# Side-chain changes in a minibinder against a Knr4/Smi1-like protein

The target was a Knr4/Smi1-like domain-containing protein from Gammaproteobacteria. Its binding site consisted mostly of loops, with a few helical residues, and presented a mixture of aromatic rings, prolines, acidic side chains and exposed backbone.

Target sequence: MYCFPPSGLPEISGEHSLPEDLKEFYRECGGIKFFVGTDYAMEIVSPDNLVSSNPVILPEGWEEYIPENDISNDWYIIAEAGSEQRISIGLGENRIGKCYDSFWDIHASPGECPVLALSFSELLENIFNCKGGYWFWLADDFSNLDDAYD

The binder was a 69-residue miniprotein that faced this site with three strands and the loop following them.

Starting binder sequence: MSLEDMLYLIVRVRYRENGKLKSATHHVPYDPDAGVTTEDILDRVRRYFAENGIELLSIAHWKPRKNLR

Backbone model:
């Protein structure tokens, strides 16, 4: 596990807010690399890489696909892993702090886009508890979180 | 031809069925030399929804790529 030096808080849209647990994290740490050298290596992004998810994940012209009022417009990339696997965190007034599976093939896909954690702190706990053996949301016993659009 | 070298047009749709918002991703085999354009493929997808009476809300696609799954 590599914890980077703090580099300040991310700059986000004025319509969005950082939950307190995420602010406390970035005050102490500028991102984390977990389980380096394994198939399940993951990174919590640096403040400069906490950016809106849709322009990064969706193809060019995505604005015509995603309505202006879609909940995914509040999503920012919080974590990255191999094979174009990403995790989003919602920073809008509703659903603030919830984390979502933003694998490119299911990102922002109603009925196919699961909630992975209810807060940033819960996301971190879930990653730690796997000890690099797997991605926690793909485990057979992972359950009980709804689709992002429910 | 090897399936490992096959390109696909990856098409994602949002639609409404029985009042519920849904999505689907289609992996359409794509040969740039075969005379079928990406627009032709998108039009086939649109026609499918029209013929089945399903409300297509929006459609997006990636540039042709190898299938990642």
């Amino acid at each position: 596990m590599y914890c980077f030096p703090p580099s300040g808080l991310p700059e986000i849209s004025g319509e969005h807010s950082l939950p307190e647990d995420l602010k406390e994290f970035y005050r102490e740490c500028g991102g984390i690399k977990f389980f380096v050298g394994t198939d399940y290596a993951m990174e919590i992004v640096s403040p400069d890489n906490l950016v809106s998810s849709n322009p990064v994940i969706l193809p060019e012209g995505w604005e015509e696909y995603i309505p202006e009022n879609d909940i995914s417009n509040d999503w920012y990339i919080i974590a990255e892993a191999g094979s174009e696997q990403r995790i989003s965190i919602g920073l809008g007034e509703n659903r603030i702090g919830k984390c979502y599976d933003s694998f490119w093939d299911i990102h922002a896909s109603p009925g196919e886009c699961p909630v992975l954690a209810l807060s940033f702190s819960e996301l971190l706990e879930n990653i730690f508890n796997c000890k690099g053996g797997y991605w926690f949301w793909l485990a057979d016993d992972f359950s009980n979180l709804d689709d992002a659009y429910d | 031809m090897s399936l490992e070298d096959m390109l696909y047009l990856i098409v994602r749709v949002r639609y409404r069925e029985n009042g519920k918002l849904k999505s689907a991703t289609h992996h359409v085999p794509y040969d740039p030399d075969a005379g079928v354009t990406t627009e032709d493929i998108l039009d086939r997808v649109r026609r499918y929804f029209a013929e089945n009476g399903i409300e297509l809300l929006s459609i997006a696609h990636w540039k042709p790529r190898k299938n990642l799954r």

All structures and outcomes here came from computational prediction rather than measurement, and real binding may differ. In each step, mutations were made in the parent, meaning the best binder so far, and the variant was compared with it.

## Step 1: L21E and A60F

Predicted binding by the L21E and A60F variant trailed that of the parent. Binder L21, on the second strand, had rested against target P110, and binder A60, on the third, against target Y65. The variant could not be placed reliably on the target. Glutamate may have suited the nonpolar proline ring poorly, or phenylalanine may have crowded the tyrosine, but the effects could not be separated. Neither mutation was kept.

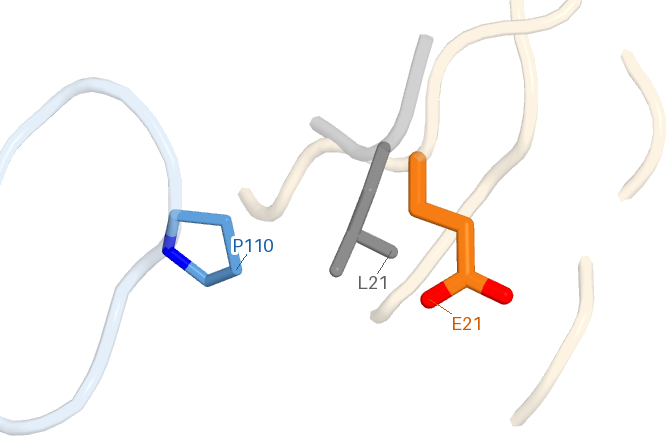
L21E is overlaid on the parent's pose near target P110, with the old side chain in gray, the new one in orange and the target in blue. Throughout, dashed lines are the polar contacts of just the one model drawn; the text goes by what most predictions agree on, which may be fewer bonds.

## Step 2: S23L and A60K

For S23L with A60K, the computed verdict on binding was unfavorable. Binder S23, on the second strand, had lain against target S109 and P110 and hydrogen-bonded to the proline's backbone. Leucine replaced its hydroxyl with bulk, while lysine put a long, charged chain where alanine had met target Y65. No dependable binding arrangement emerged. Either position may have been short of room, and the parent stayed.

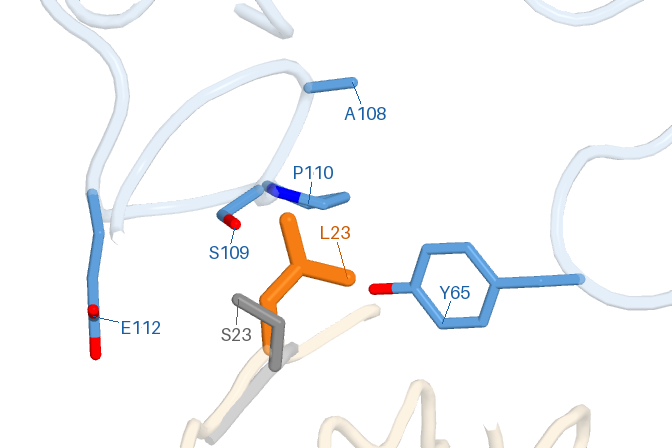
S23L is overlaid on the parent's pose near target A108, S109, P110 and E112.

## Step 3: R12Q

The predicted effect of R12Q was highly favorable for binding. On the binder's first strand, R12 had leaned on target Y65 and hydrogen-bonded to the backbone of target W104, D105 and H107. Glutamine gave up those bonds, stayed against Y65 and also met the target's W62.

A shorter, neutral side chain probably fitted more easily among these aromatic residues, since burying arginine's charge can cost more than its hydrogen bonds repay. R12Q was carried forward.

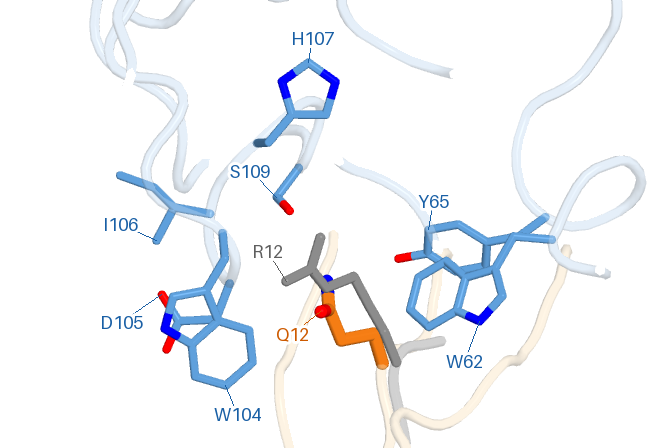
R12Q is shown with target W62, Y65, W104, D105 and H107.

## Step 4: L21I

Next came L21I, which was predicted to hurt binding. In this parent, binder L21 touched both P110 and Y149 of the target, whereas isoleucine reached only P110. The two side chains are equal in size, but isoleucine branches closer to the backbone, so shape seemed to matter in addition to hydrophobicity. Leucine was retained.

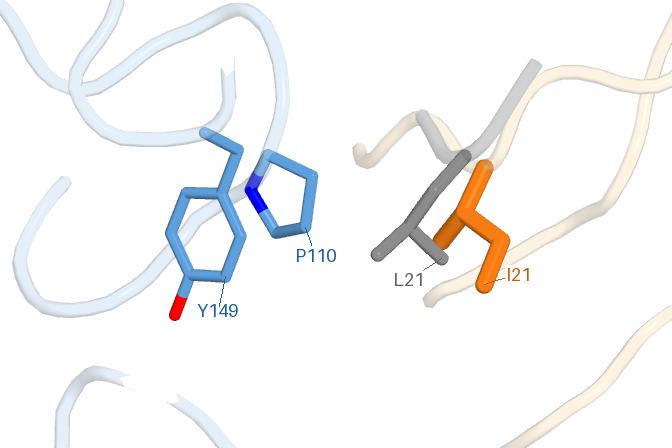
L21I is shown beside target P110 and Y149.

## Step 5: H61R

With H61R present, the binder's hold on the target was expected to loosen sharply. Binder H61, on the third strand, had used its backbone to hydrogen-bond to target W62, and the variant had no well-defined position on the target. Arginine offers the same backbone groups, so that contact did not explain the result. The mutation was dropped.

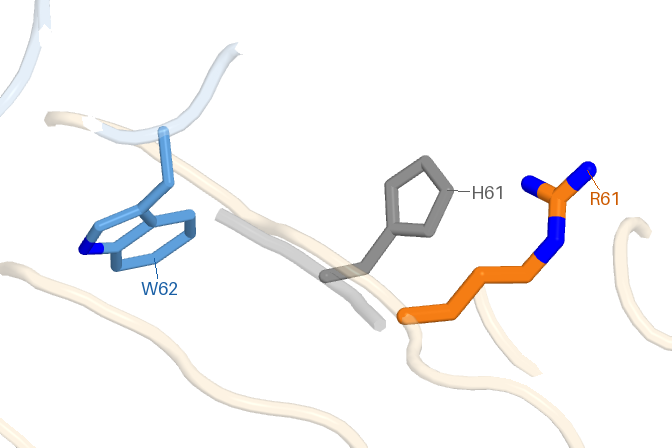
H61R is shown near target W62.

## Step 6: K20L and S58K

Modelled binding by the K20L and S58K variant fell far behind that of the parent. Binder K20, on the second strand, had only grazed target D150. Binder S58, on the third, had sat against target Y65 and hydrogen-bonded to its backbone. The prediction for the variant did not settle on a complex. Lysine may have been too long to replace serine's close-range bond, although K20L could also have contributed. Both were set aside.

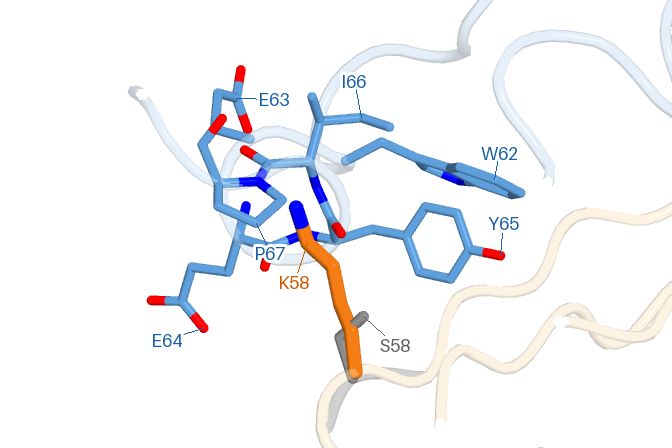
S58K is overlaid on the parent's pose beside target E64, Y65, I66 and P67.

## Step 7: S23G

For S23G, the predicted verdict on binding was favorable. Glycine lost serine's side-chain contacts with target S109 and P110, including the hydroxyl's hydrogen bond, but preserved the backbone-to-backbone bond with P110.

The interface also changed elsewhere. Further along the second strand, binder T25 gained a hydrogen bond to the backbone of target D105, while binder H27 met target W104 and hydrogen-bonded to D105. Meanwhile, binder Q12, A60 and H61 lost contact with target W62. Removing the side chain may have let the strand settle closer to the target loop. S23G joined R12Q in the parent.

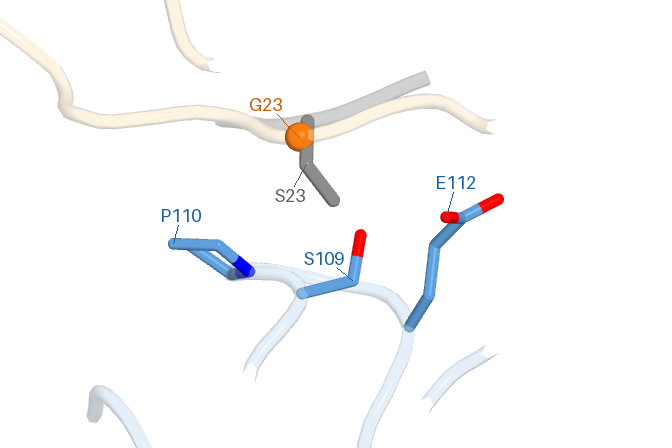
S23G is shown with target S109, P110 and E112.

## Step 8: L21W

The computed effect of L21W was strongly unfavorable for binding. Binder L21 had fitted against target P110, but tryptophan only brushed it. The broad, rigid ring system apparently could not occupy leucine's place, so a larger side chain gave a poorer contact. The parent was unchanged.

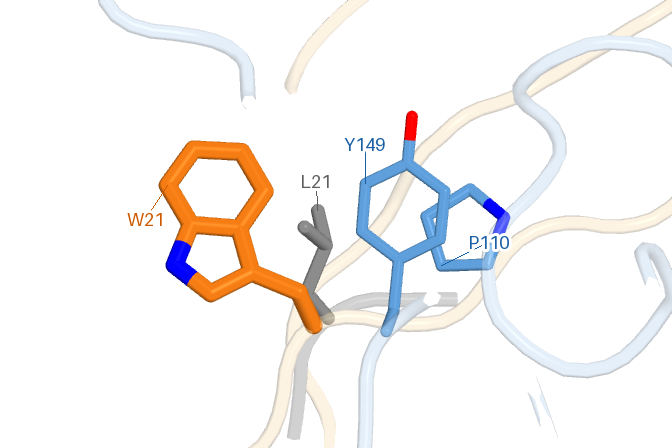
L21W is shown beside target P110 and Y149.

## Step 9: R65P

R65P followed, and it was predicted to hurt binding severely. In the loop after the binder's third strand, R65 had formed a salt bridge with target E84. The proline variant lacked a trustworthy bound structure. Proline carries no charge and restricts the backbone, so the lost ion pair, an altered loop or both could have been responsible. Arginine stayed.

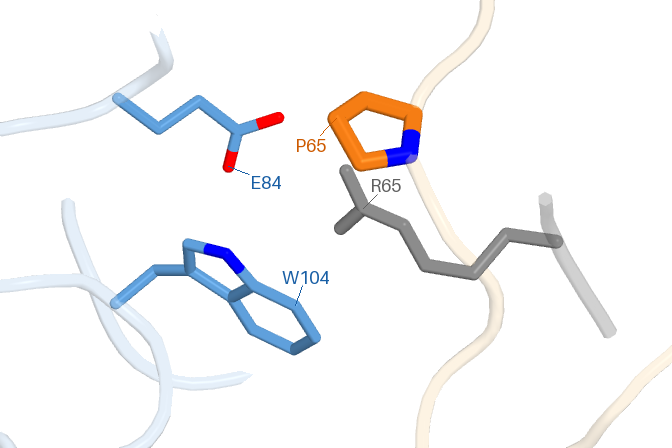
R65P is overlaid on the parent's pose near target E84 and W104.

## Step 10: W62Y

With W62Y in place, the binder's grip was expected to weaken greatly. The binder's own W62, a loop residue, had nestled against target P59 and W104. With tyrosine there, the binder's placement became uncertain. Although still aromatic, tyrosine has a smaller ring surface and may have been unable to span both partners. It was not carried forward.

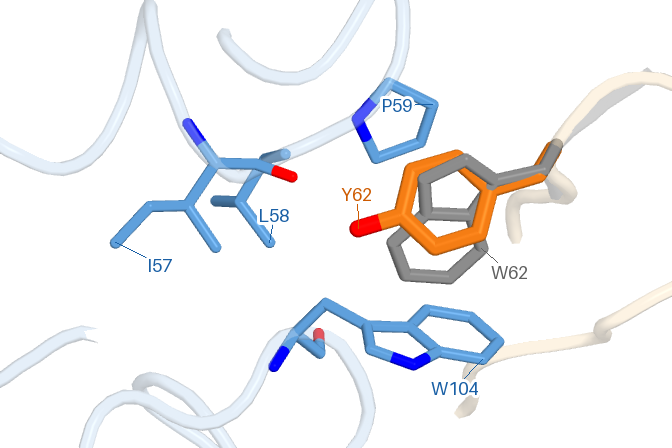
W62Y is overlaid on the parent's pose among target I57, L58, P59 and W104.

## Step 11: L21Y and L68F

Predicted binding by the L21Y and L68F variant lagged far behind that of the parent. Binder Y21 kept leucine's contact with target P110 and added Y149. In the binder's terminal loop, L68 had skimmed target E84 and W104, and phenylalanine touched these and F103 just as lightly. Binder W62 also gained a contact with target L58.

These added contacts did not explain the decline, and neither mutation could be singled out. Both were discarded.

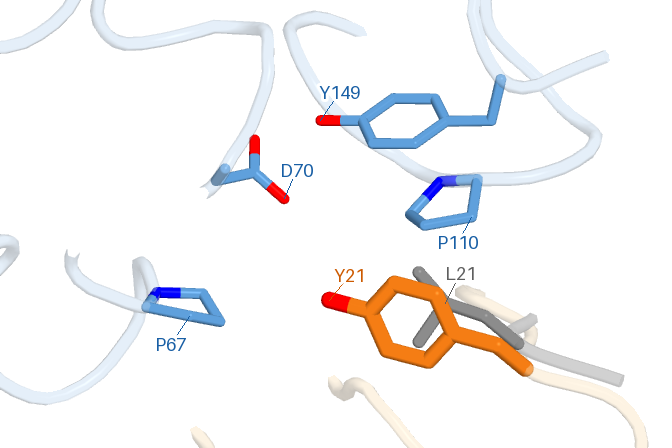
L21Y is shown with target P67, D70, P110 and Y149.

## Step 12: G23D and L68H

For G23D with L68H, the modelled verdict on binding was very unfavorable. No convincing complex was obtained. Aspartate added bulk and charge where the binder's backbone had bonded to target P110, while histidine replaced a leucine only loosely associated with target E84 and W104. Crowding at binder position 23 was plausible, though this pair could not establish it. Neither mutation was kept.

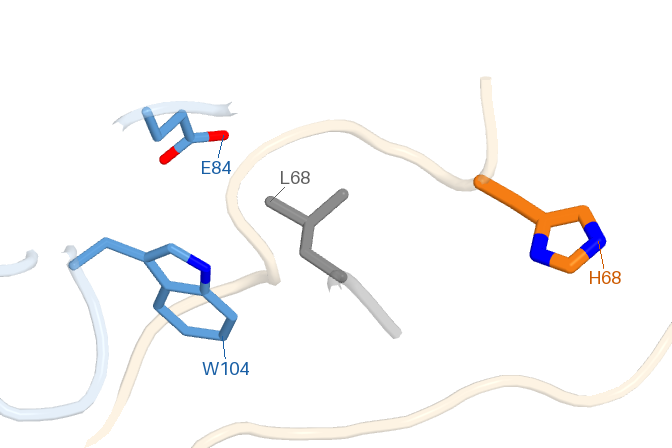
L68H is overlaid on the parent's pose near target E84 and W104.

## Step 13: G23N

The expected effect of G23N was a large loss of binding. Binder G23 had bonded to target P110 backbone to backbone, whereas the asparagine variant could not be positioned with any certainty. Since a neutral side chain was enough to do this, limited space seemed the likely cause. That reading also fitted glycine's advantage over serine and the results with leucine and aspartate. Glycine remained.

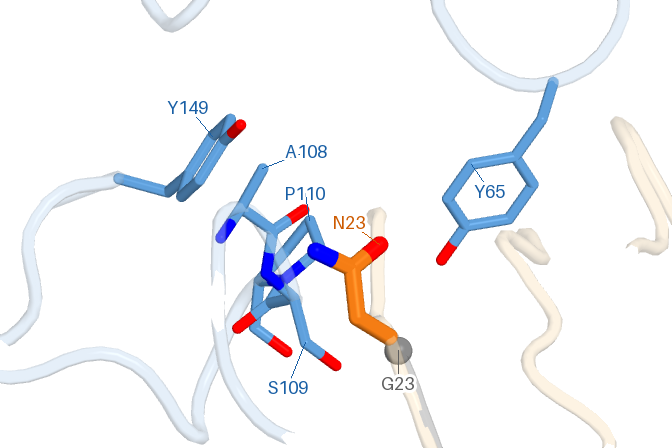
G23N is overlaid on the parent's pose near target Y65, A108, S109 and P110.

## Step 14: R69F

Then came R69F, which was computed to damage binding badly. R69, the binder's C-terminal residue, had made only glancing contact with target F103, yet the variant had no reliable bound arrangement. The mutation exchanged a positive charge for a hydrophobic ring, but so faint a contact did not account for the outcome. The parent kept arginine.

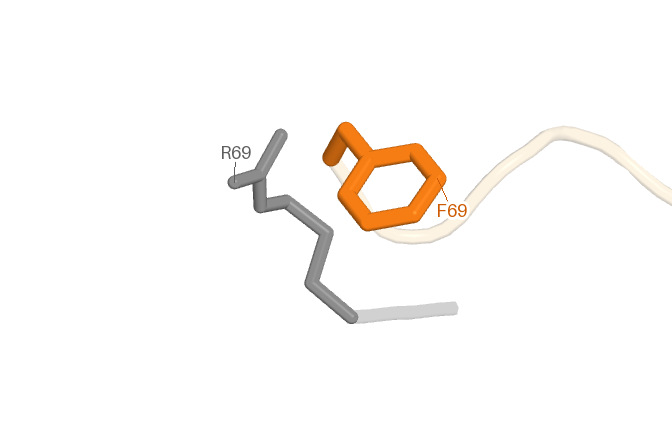
R69F is overlaid on the parent's pose, with no target residue close enough to be drawn.

## Step 15: I10V and L68P

Provided I10V and L68P were both present, the binder's hold was predicted to tighten. On the binder's first strand, V10 lay against target W104 as isoleucine had. Binder P68 gave up leucine's light touch on target E84 and W104 and found no consistent partner. Valine may have fitted the tryptophan more comfortably, or proline may have stiffened the tail, but neither was tested alone. Both were carried forward.

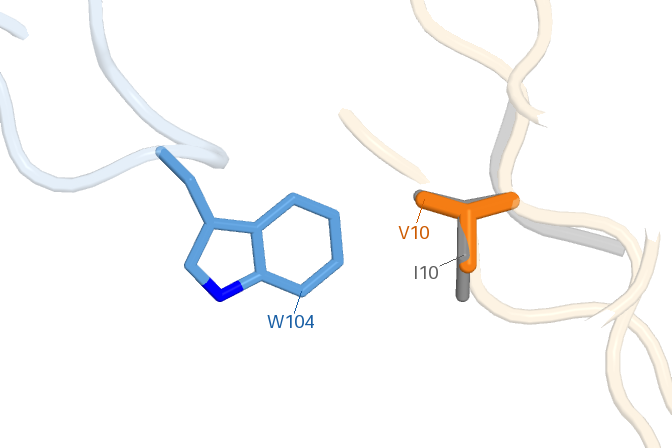
I10V is shown beside target W104.

## Step 16: R14S

Computed binding by the R14S variant fell far short of the parent's. From the binder's first strand, R14 had stretched along target Y65 and P110, formed a salt bridge with D70, and hydrogen-bonded to Y149 and the backbone of A108. The serine variant yielded no credible complex, probably because it had neither the reach nor the charge for these interactions. R14 was retained.

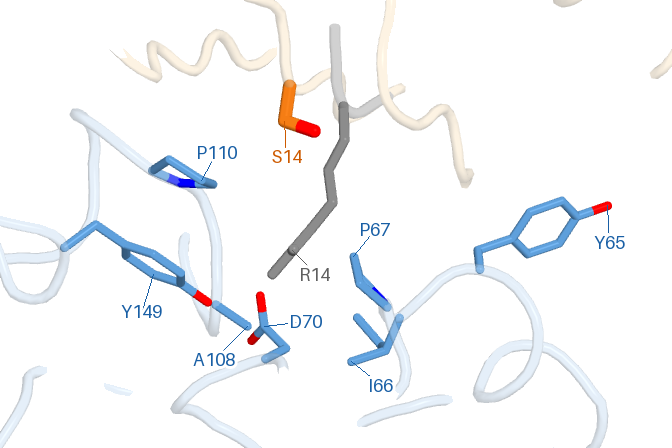
R14S is shown with target Y65, D70, A108, P110 and Y149.

## The design with I10V, R12Q, S23G and L68P

The best design overall was the variant from step 15, whose predicted binding ranked far above that of the starting binder.

Final binder sequence: MSLEDMLYLVVQVRYRENGKLKGATHHVPYDPDAGVTTEDILDRVRRYFAENGIELLSIAHWKPRKNPR

Its interface was modelled with confidence. In this complex, binder Q12 hydrogen-bonded to target Y65 and the backbone of D105, and binder R65 lay against target W104 while keeping its salt bridge.

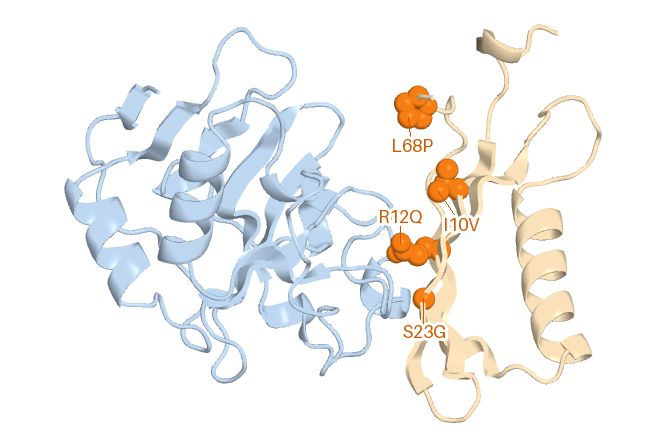
The whole final complex is shown with the target in pale blue, the binder in pale orange and the side chains changed by I10V, R12Q, S23G and L68P as orange spheres.

## What this target wanted from a binder

The predictions favored arginine where the target offered an acidic partner, with binder R14 facing D70 and binder R65 facing E84. At binder position 12, beside target Y65, they strongly preferred neutral glutamine. Around target P110, they favored leucine at binder position 21 and glycine at 23, with binder T25 and H27 bonding to target D105.

Target W104 was best served by tryptophan at binder position 62, alongside a compact aliphatic residue at 10, although valine's advantage was seen only together with P68. The small binder residues S58 and A60 lined target Y65, and variants that enlarged them ranked lower, always in company with another mutation.

The predictions argued against adding a side chain at binder position 23, placing isoleucine or large aromatic rings at 21, and making the R14S, W62Y or R65P substitutions. They also disfavored H61R and R69F, so a side chain with little visible role at the interface was not necessarily free to change.